# Fitting a minibinder to CheD, mutation by mutation

A protein surface that mixes nonpolar side chains, charges and exposed loop backbone poses a chemical problem. A binder has to cover the oily parts without crowding them, while giving any polar group it buries a partner to replace water. Here the surface belongs to the probable chemoreceptor glutamine deamidase CheD from Verrucomicrobiota, and the binder is a helical protein of 66 residues.

The target sequence, which may be one domain of the protein: MPVPTQWVIAPPRKTVVVKVADAAASNDTGADLVTHSLGSCLGVTFYDPVAHVGGLLHVMLPDSSIDPARAHQNPCLFVDTGVVRLLQMFARVGGVAGRAVIKVAGGAQMLDEKGVFRIGERNVQALQRVLAAQSLRVSAWEVGGVISRTLRLNIATGEVTIQSPGQPPRRL

The starting binder: NLIAKLEDFPKEILDSLYLDEDYGDLAIIAYAFREMIKEGKDEESLRDLYRHFKEVIRKYYKIYRQ

Every structure and binding outcome here comes from computation, not experiment. Each variant is made from the incumbent, the best design so far, and compared with it. The first incumbent is the starting binder, which cannot be placed on CheD with confidence. Residues belong to the binder unless marked as the target's or CheD's.

## 1. I29V, Y31F and M36G

The variant with I29V, Y31F and M36G ranks worse. All three mutations trim helix 2, removing a methyl group, a hydroxyl and an entire side chain, respectively. Neither design has a reliable placement, so contacts cannot explain the result. Glycine may destabilize the helix, but its effect is not isolated. The starting binder stays.

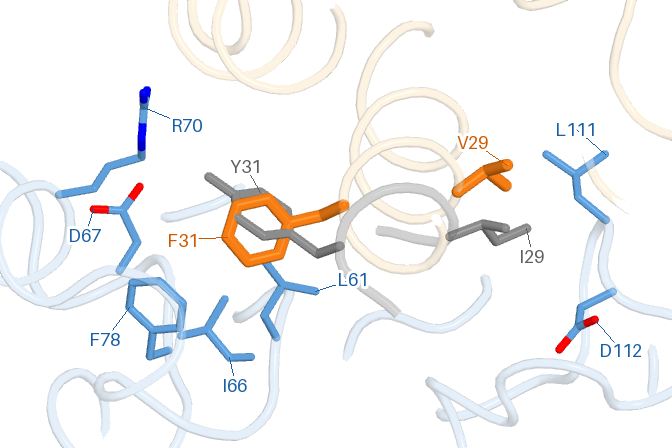
Y31F and I29V near target L61, I66, R70 and L111, with old side chains in gray, new ones in orange and target residues in blue. Each close-up shows one of several predicted models, with close polar atoms joined by dashes; only those that persist from model to model count as bonds in the text.

## 2. E21D and G24A

With E21D and G24A, computed binding goes up. The binder now takes a defined position, with both of these helix 2 residues at the interface. D21 hydrogen-bonds to the backbone of target V20 and rests against target S37, while A24 meets target V20.

Aspartate holds its carboxylate closer to the helix than glutamate does. Alanine adds a small nonpolar surface and favors a helix more than glycine. Either could help, and both are carried forward.

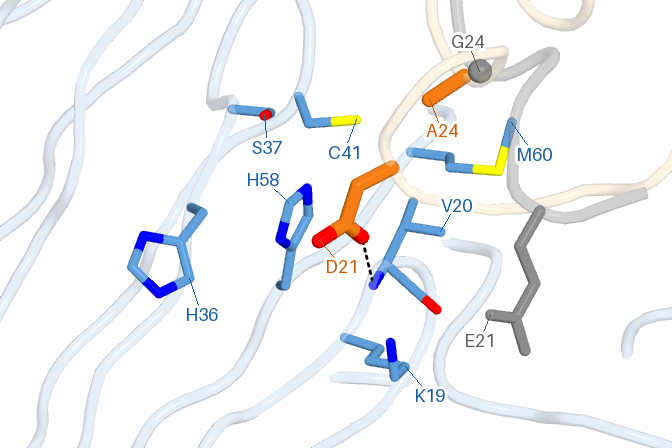
E21D and G24A near target K19, V20 and S37, with the old binder laid onto the new pose.

## 3. I28A

I28A comes out far ahead in the prediction. In the middle of helix 2, isoleucine touches target S40, M60, L61 and I119, whereas alanine keeps only target I119. Elsewhere, the L14 backbone gains a hydrogen bond to target R70, L17 reaches target M60 and I29 reaches target L111, while L26, A32 and M36 give up contacts.

This rearrangement suggests that isoleucine props the helix away from a better fit. A residue with many neighbors may simply be crowded. A28 joins the incumbent.

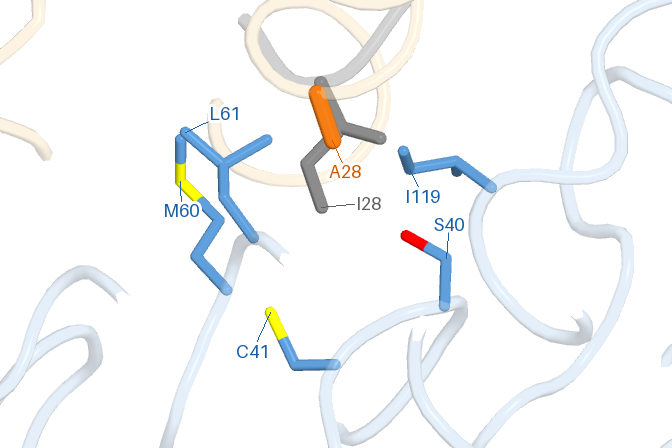
I28A among target S40, C41, M60, L61 and I119.

## 4. I29N, Y31F and M36Q

Combining I29N, Y31F and M36Q gives a design expected to be a stronger binder. On helix 2, N29 keeps isoleucine's contact with target F117 but leaves target L111. F31 gives up tyrosine's hydrogen bonds to target D67 and R70, while its ring still lies against target M60, L61 and I66. Q36 touches target F117, as methionine does, and its amide adds a hydrogen bond to the backbone of target V116.

Y18 and D22 also gain hydrogen bonds, to target N74 and S37 respectively. The new polar pairings may outweigh the lost ones, though no single mutation can take the credit. All three are kept.

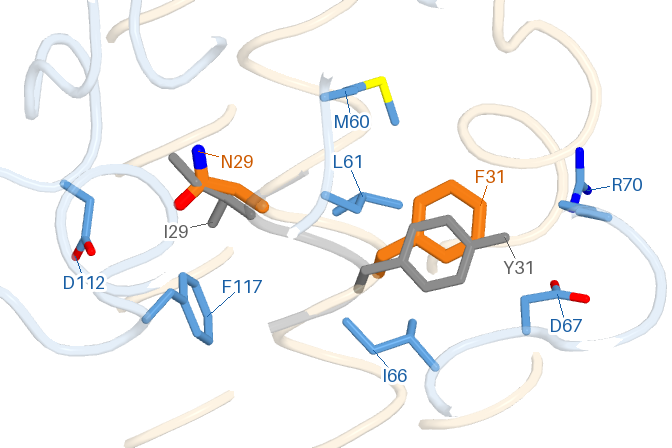
Y31F and I29N beside target M60, L61, I66, D67, R70 and F117.

## 5. D20N and H52D

The pair D20N and H52D ranks better. Loop position 20 only grazes target V20 with either side chain. On helix 3, histidine hydrogen-bonds to target D112 and touches target V116 and F117. Aspartate retains the contact with target V116 and forms a salt bridge with target K114.

D15 also gains a salt bridge to target R70, and Y18 settles against that arginine, although L17 loses nonpolar contacts. Better charge pairing is a plausible reason for the joint gain. Both mutations enter the incumbent.

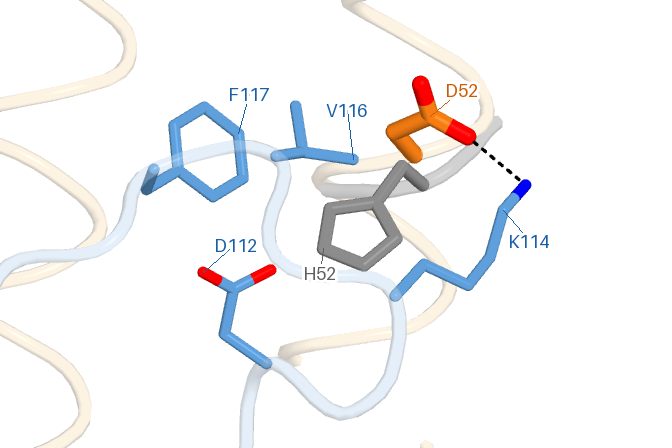
H52D next to target D112, K114, V116 and F117.

## 6. K11E

Computed binding goes down with K11E. The helix 1 lysine has no lasting contact with CheD. Glutamate makes a salt bridge to target R70, but also approaches the negative charge of target D67. Repulsion may outweigh the attraction, since a new charge feels all its neighbors. K11 stays.

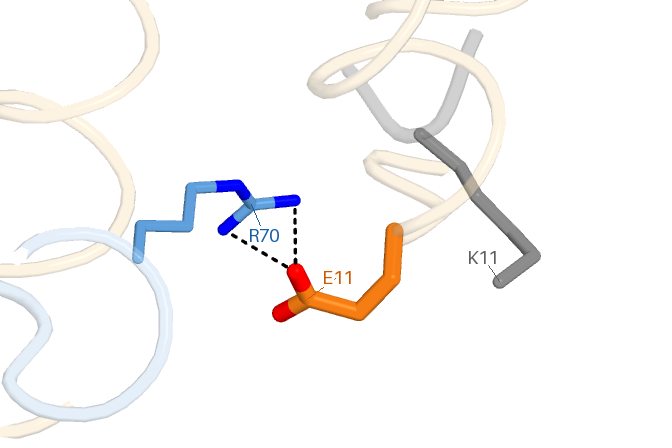
K11E and target R70, with the old binder superimposed on the new pose.

## 7. F31M

F31M falls far behind in the prediction. From helix 2, phenylalanine spans target M60, L61, I66 and R70, while methionine reaches only target L61. The hydrogen bond from the L14 backbone to target R70 also disappears. Both side chains are nonpolar, so the patch appears to need the breadth and rigidity of a ring. The incumbent keeps F31.

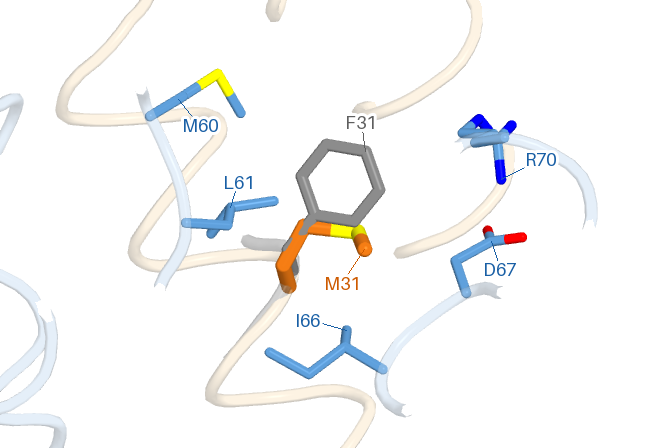
F31M against target M60, L61, I66, D67 and R70.

## 8. D15E and E35N

Together, D15E and E35N leave computed binding about the same. On helix 1, the longer E15 loses the salt bridge to target R70 and merely brushes it. On helix 2, neutral N35 stays against target I66 but loses the bridge to target R122.

New contacts, from Y18 to target R70 and from K59 to target E113, may compensate. The bridges may also be worth little when water competes for their charges. Neither mutation is adopted.

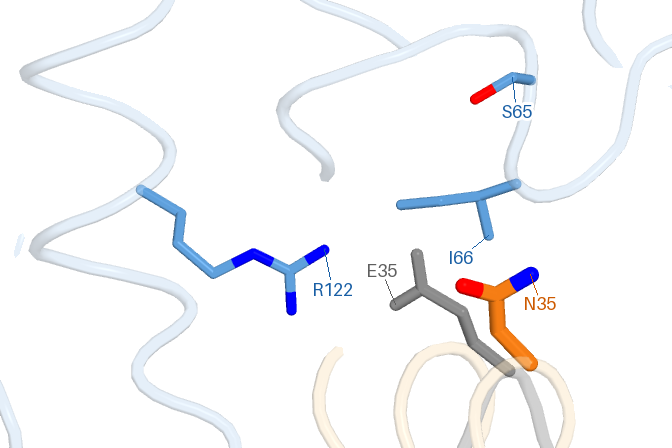
E35N beside target S65, I66 and R122.

## 9. D15E, L19Y and E44A

The variant carrying D15E, L19Y and E44A is expected to be a weaker binder. E15 again gives up the bridge to target R70. In the loop after helix 1, leucine lightly touches target V20, A21 and N74, while tyrosine finds no steady partner. Position 44, on helix 3, makes no stable contact in either form.

D15E is tolerated in variant 8, which casts suspicion on the other two mutations without separating them. The incumbent holds.

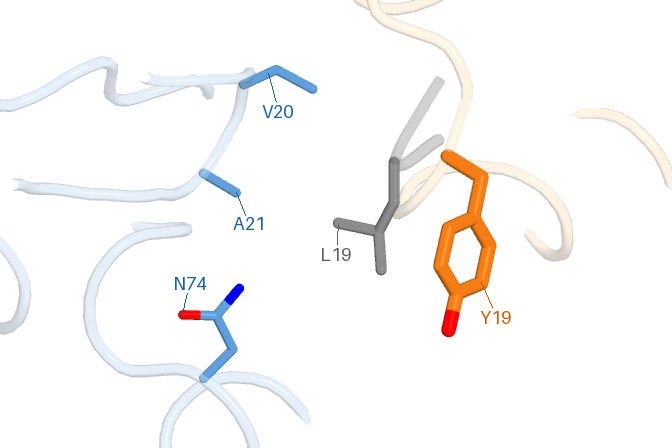
L19Y near target V20, A21 and N74.

## 10. L19Y and D21Q

L19Y with D21Q ranks far worse. Y19 again lacks a steady partner, whereas Q21 preserves aspartate's contacts with target K19 and V20, including the backbone hydrogen bond. The losses gather at target R70, which no longer has its hydrogen bond to L14, its salt bridge to D15 or its contact with Y18. The mutations may shift this neighboring stretch of the binder, and both are dropped.

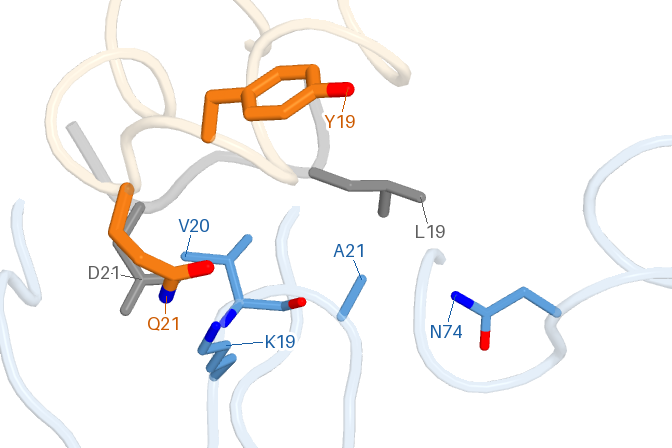
D21Q and L19Y with target K19, V20, A21 and N74.

## 11. Y18E and E35T

Y18E plus E35T comes out behind in the prediction. The loop tyrosine lies against target R70 and L77, but glutamate only skims target K19. T35 loses the bridge to target R122 and hardly reaches target I66.

Variant 8 tolerates losing that bridge, so reduced packing at one or both positions is the likelier cause. Y18 and E35 remain.

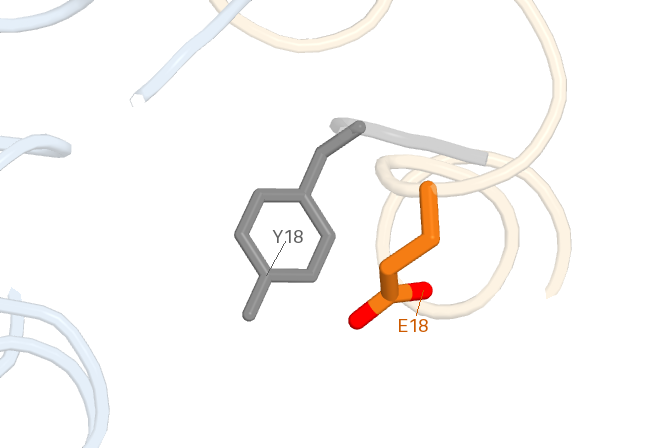
Y18E, with the old binder laid onto the new pose and no target residue close enough to be drawn.

## 12. L14F

L14F lowers computed binding. On helix 1, leucine engages target R70 through a backbone hydrogen bond. Phenylalanine loses that bond and instead presses against target M60, L61 and R70. Meanwhile, A27 and F31 lose target M60, and F31 also loses target R70. The new ring seems to compete for a surface that helix 2 already covers, and the mutation is discarded.

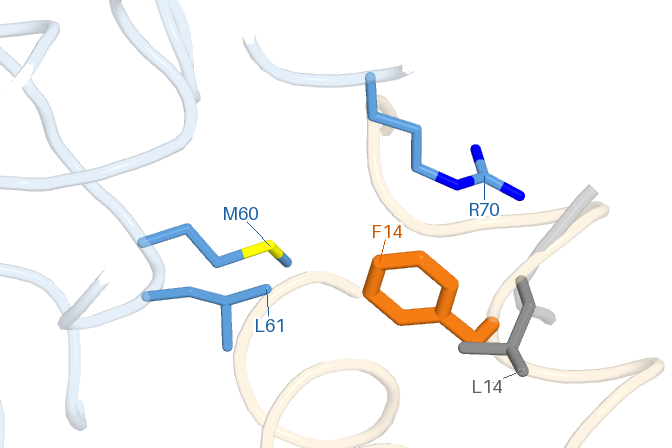
L14F beside target M60, L61 and R70.

## 13. K11E, L19Y and D21Q

The combination of K11E, L19Y and D21Q ranks worse. E11 forms a salt bridge to target R70, Y19 has no consistent contact, and Q21 touches target K19 and V20 without the hydrogen bond. L14 loses its backbone bond to target R70, and Y18 leaves target R70 and L77. One added bridge apparently cannot repay these losses, so the incumbent is unchanged.

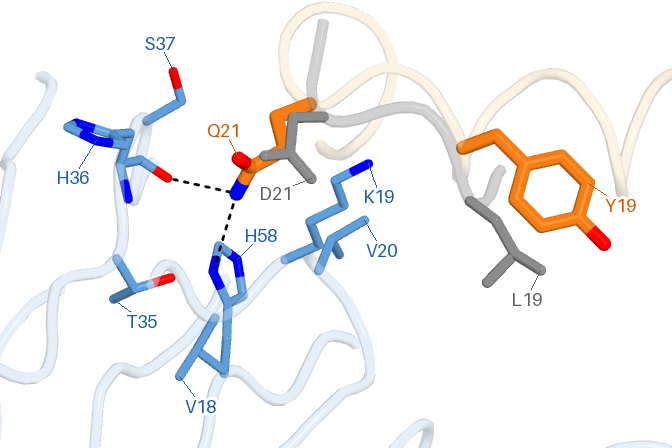
D21Q and L19Y near target K19, V20, H36 and S37.

## 14. L14F and R51S

A weaker binder is expected from L14F with R51S. Position 51, on helix 3, has no steady contact before or after. F14 trades its backbone hydrogen bond for packing against target M60, L61, R70 and L77, and A27 and F31 again lose target M60. The repeated pattern supports the idea of competition from variant 12. Neither mutation is kept.

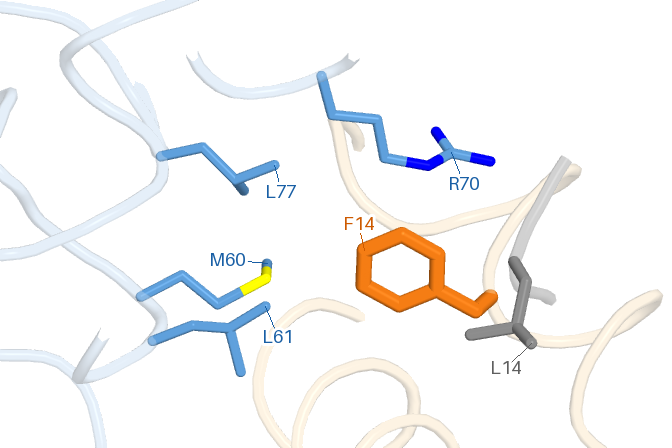
L14F among target M60, L61, R70 and L77.

## 15. D21Q

On its own, D21Q ranks about level with the incumbent. Glutamine gives up aspartate's packing against target K19 and V20, but hydrogen-bonds to the backbone of both target V20 and H36. A negative charge therefore seems unnecessary here, and D21Q alone is unlikely to explain variants 10 and 13. With no clear gain, D21 stays.

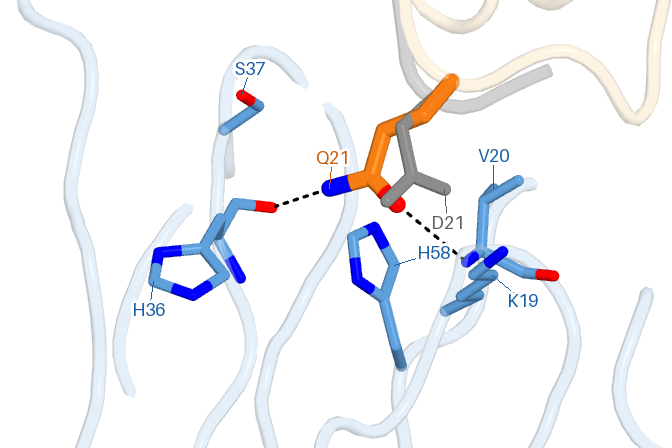
D21Q beside target K19, V20, H36, S37 and H58.

## 16. L19Y

With L19Y alone, computed binding goes down sharply. Both side chains make only glancing contacts, leucine with target V20, A21 and N74, and tyrosine with target K19, V20 and N74. These explain little. Farther away, L14 loses its bond to target R70, A28 loses target M60, and R34 loses its salt bridge to target D67.

Every variant containing Y19 falls behind, perhaps because the larger residue alters the loop and the seating of the adjoining helices. L19 is retained.

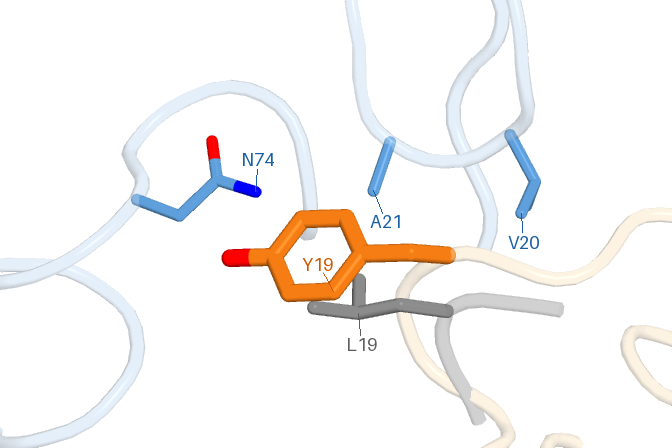
L19Y alongside target V20, A21 and N74.

## 17. A28W and A32M

The double mutation A28W and A32M ranks far worse. In the incumbent, these helix 2 alanines fit closely, A28 against target M60 and I119, and A32 against target F117 and I119. With tryptophan and methionine, the binder can no longer be placed reliably. Crowding would agree with the gain from I28A, although the two mutations are not separated. Both alanines stay.

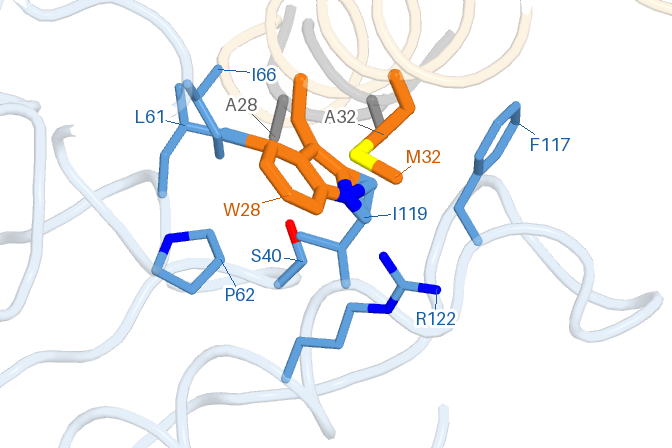
A28W and A32M with target S40, L61, I66, F117 and I119.

## 18. E35N

E35N by itself makes little difference to computed binding. Asparagine keeps the contact with target I66 and loses the salt bridge to target R122. As in variant 8, the bridge appears dispensable. The incumbent remains in place.

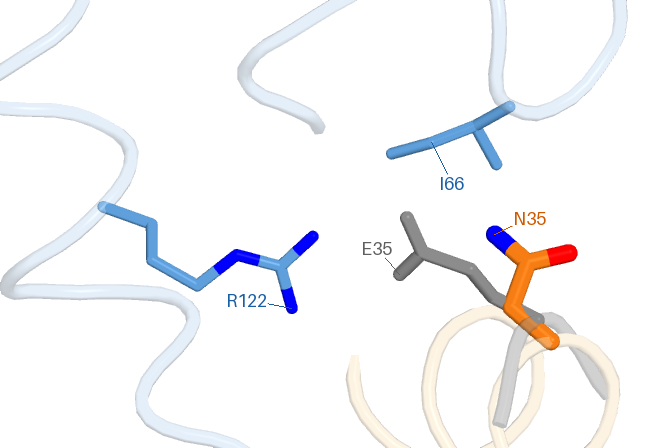
E35N near target S65, I66 and R122.

## The resulting design and what CheD asks of it

The best design is variant 5, which ranks far better than the start. It carries D20N, E21D, G24A, I28A, I29N, Y31F, M36Q and H52D.

Its sequence: NLIAKLEDFPKEILDSLYLNDDYADLAANAFAFREQIKEGKDEESLRDLYRDFKEVIRKYYKIYRQ

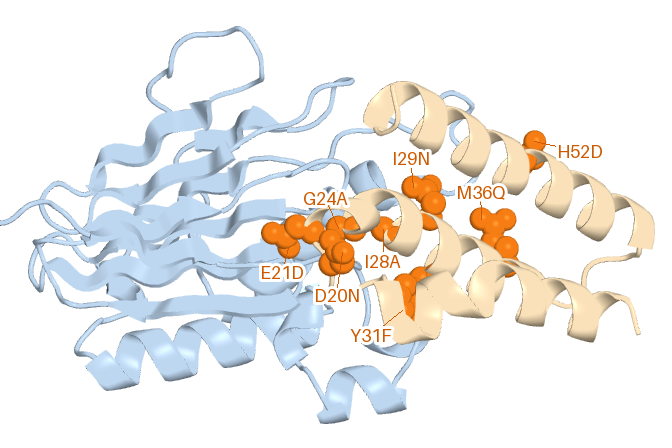
The whole final complex, with the target in pale blue, the binder in pale orange and side chains that differ from the start as orange spheres.

The predictions favor a closely seated helix 2. The clearest preferences are for a small residue at position 28, facing target M60 and I119, and an aromatic ring at 31, across target M60, L61, I66 and R70. Alanines at 24, 27 and 32 complete this compact face. N29, F33, L49, F53, V56, K59 and Y60 collectively cover target L111 and F117, though most of these positions go untested.

Around this center, the favored design pairs polar side chains with exposed backbone: D21 with target V20, D25 with target S40, and Q36 with target V116. Glutamine serves about as well at 21. D52 meets target K114 with a complementary charge, whereas the salt bridges from positions 15 and 35 appear optional.

The predictions also favor keeping leucine at 14 and 19, with the L14 backbone bonded to target R70 and Y18 lying against target R70 and L77. They disfavor aromatic replacements at 14 or 19, added bulk at 28 and 32 together, a flexible chain in place of the ring at 31, and an acid at 11 near target D67.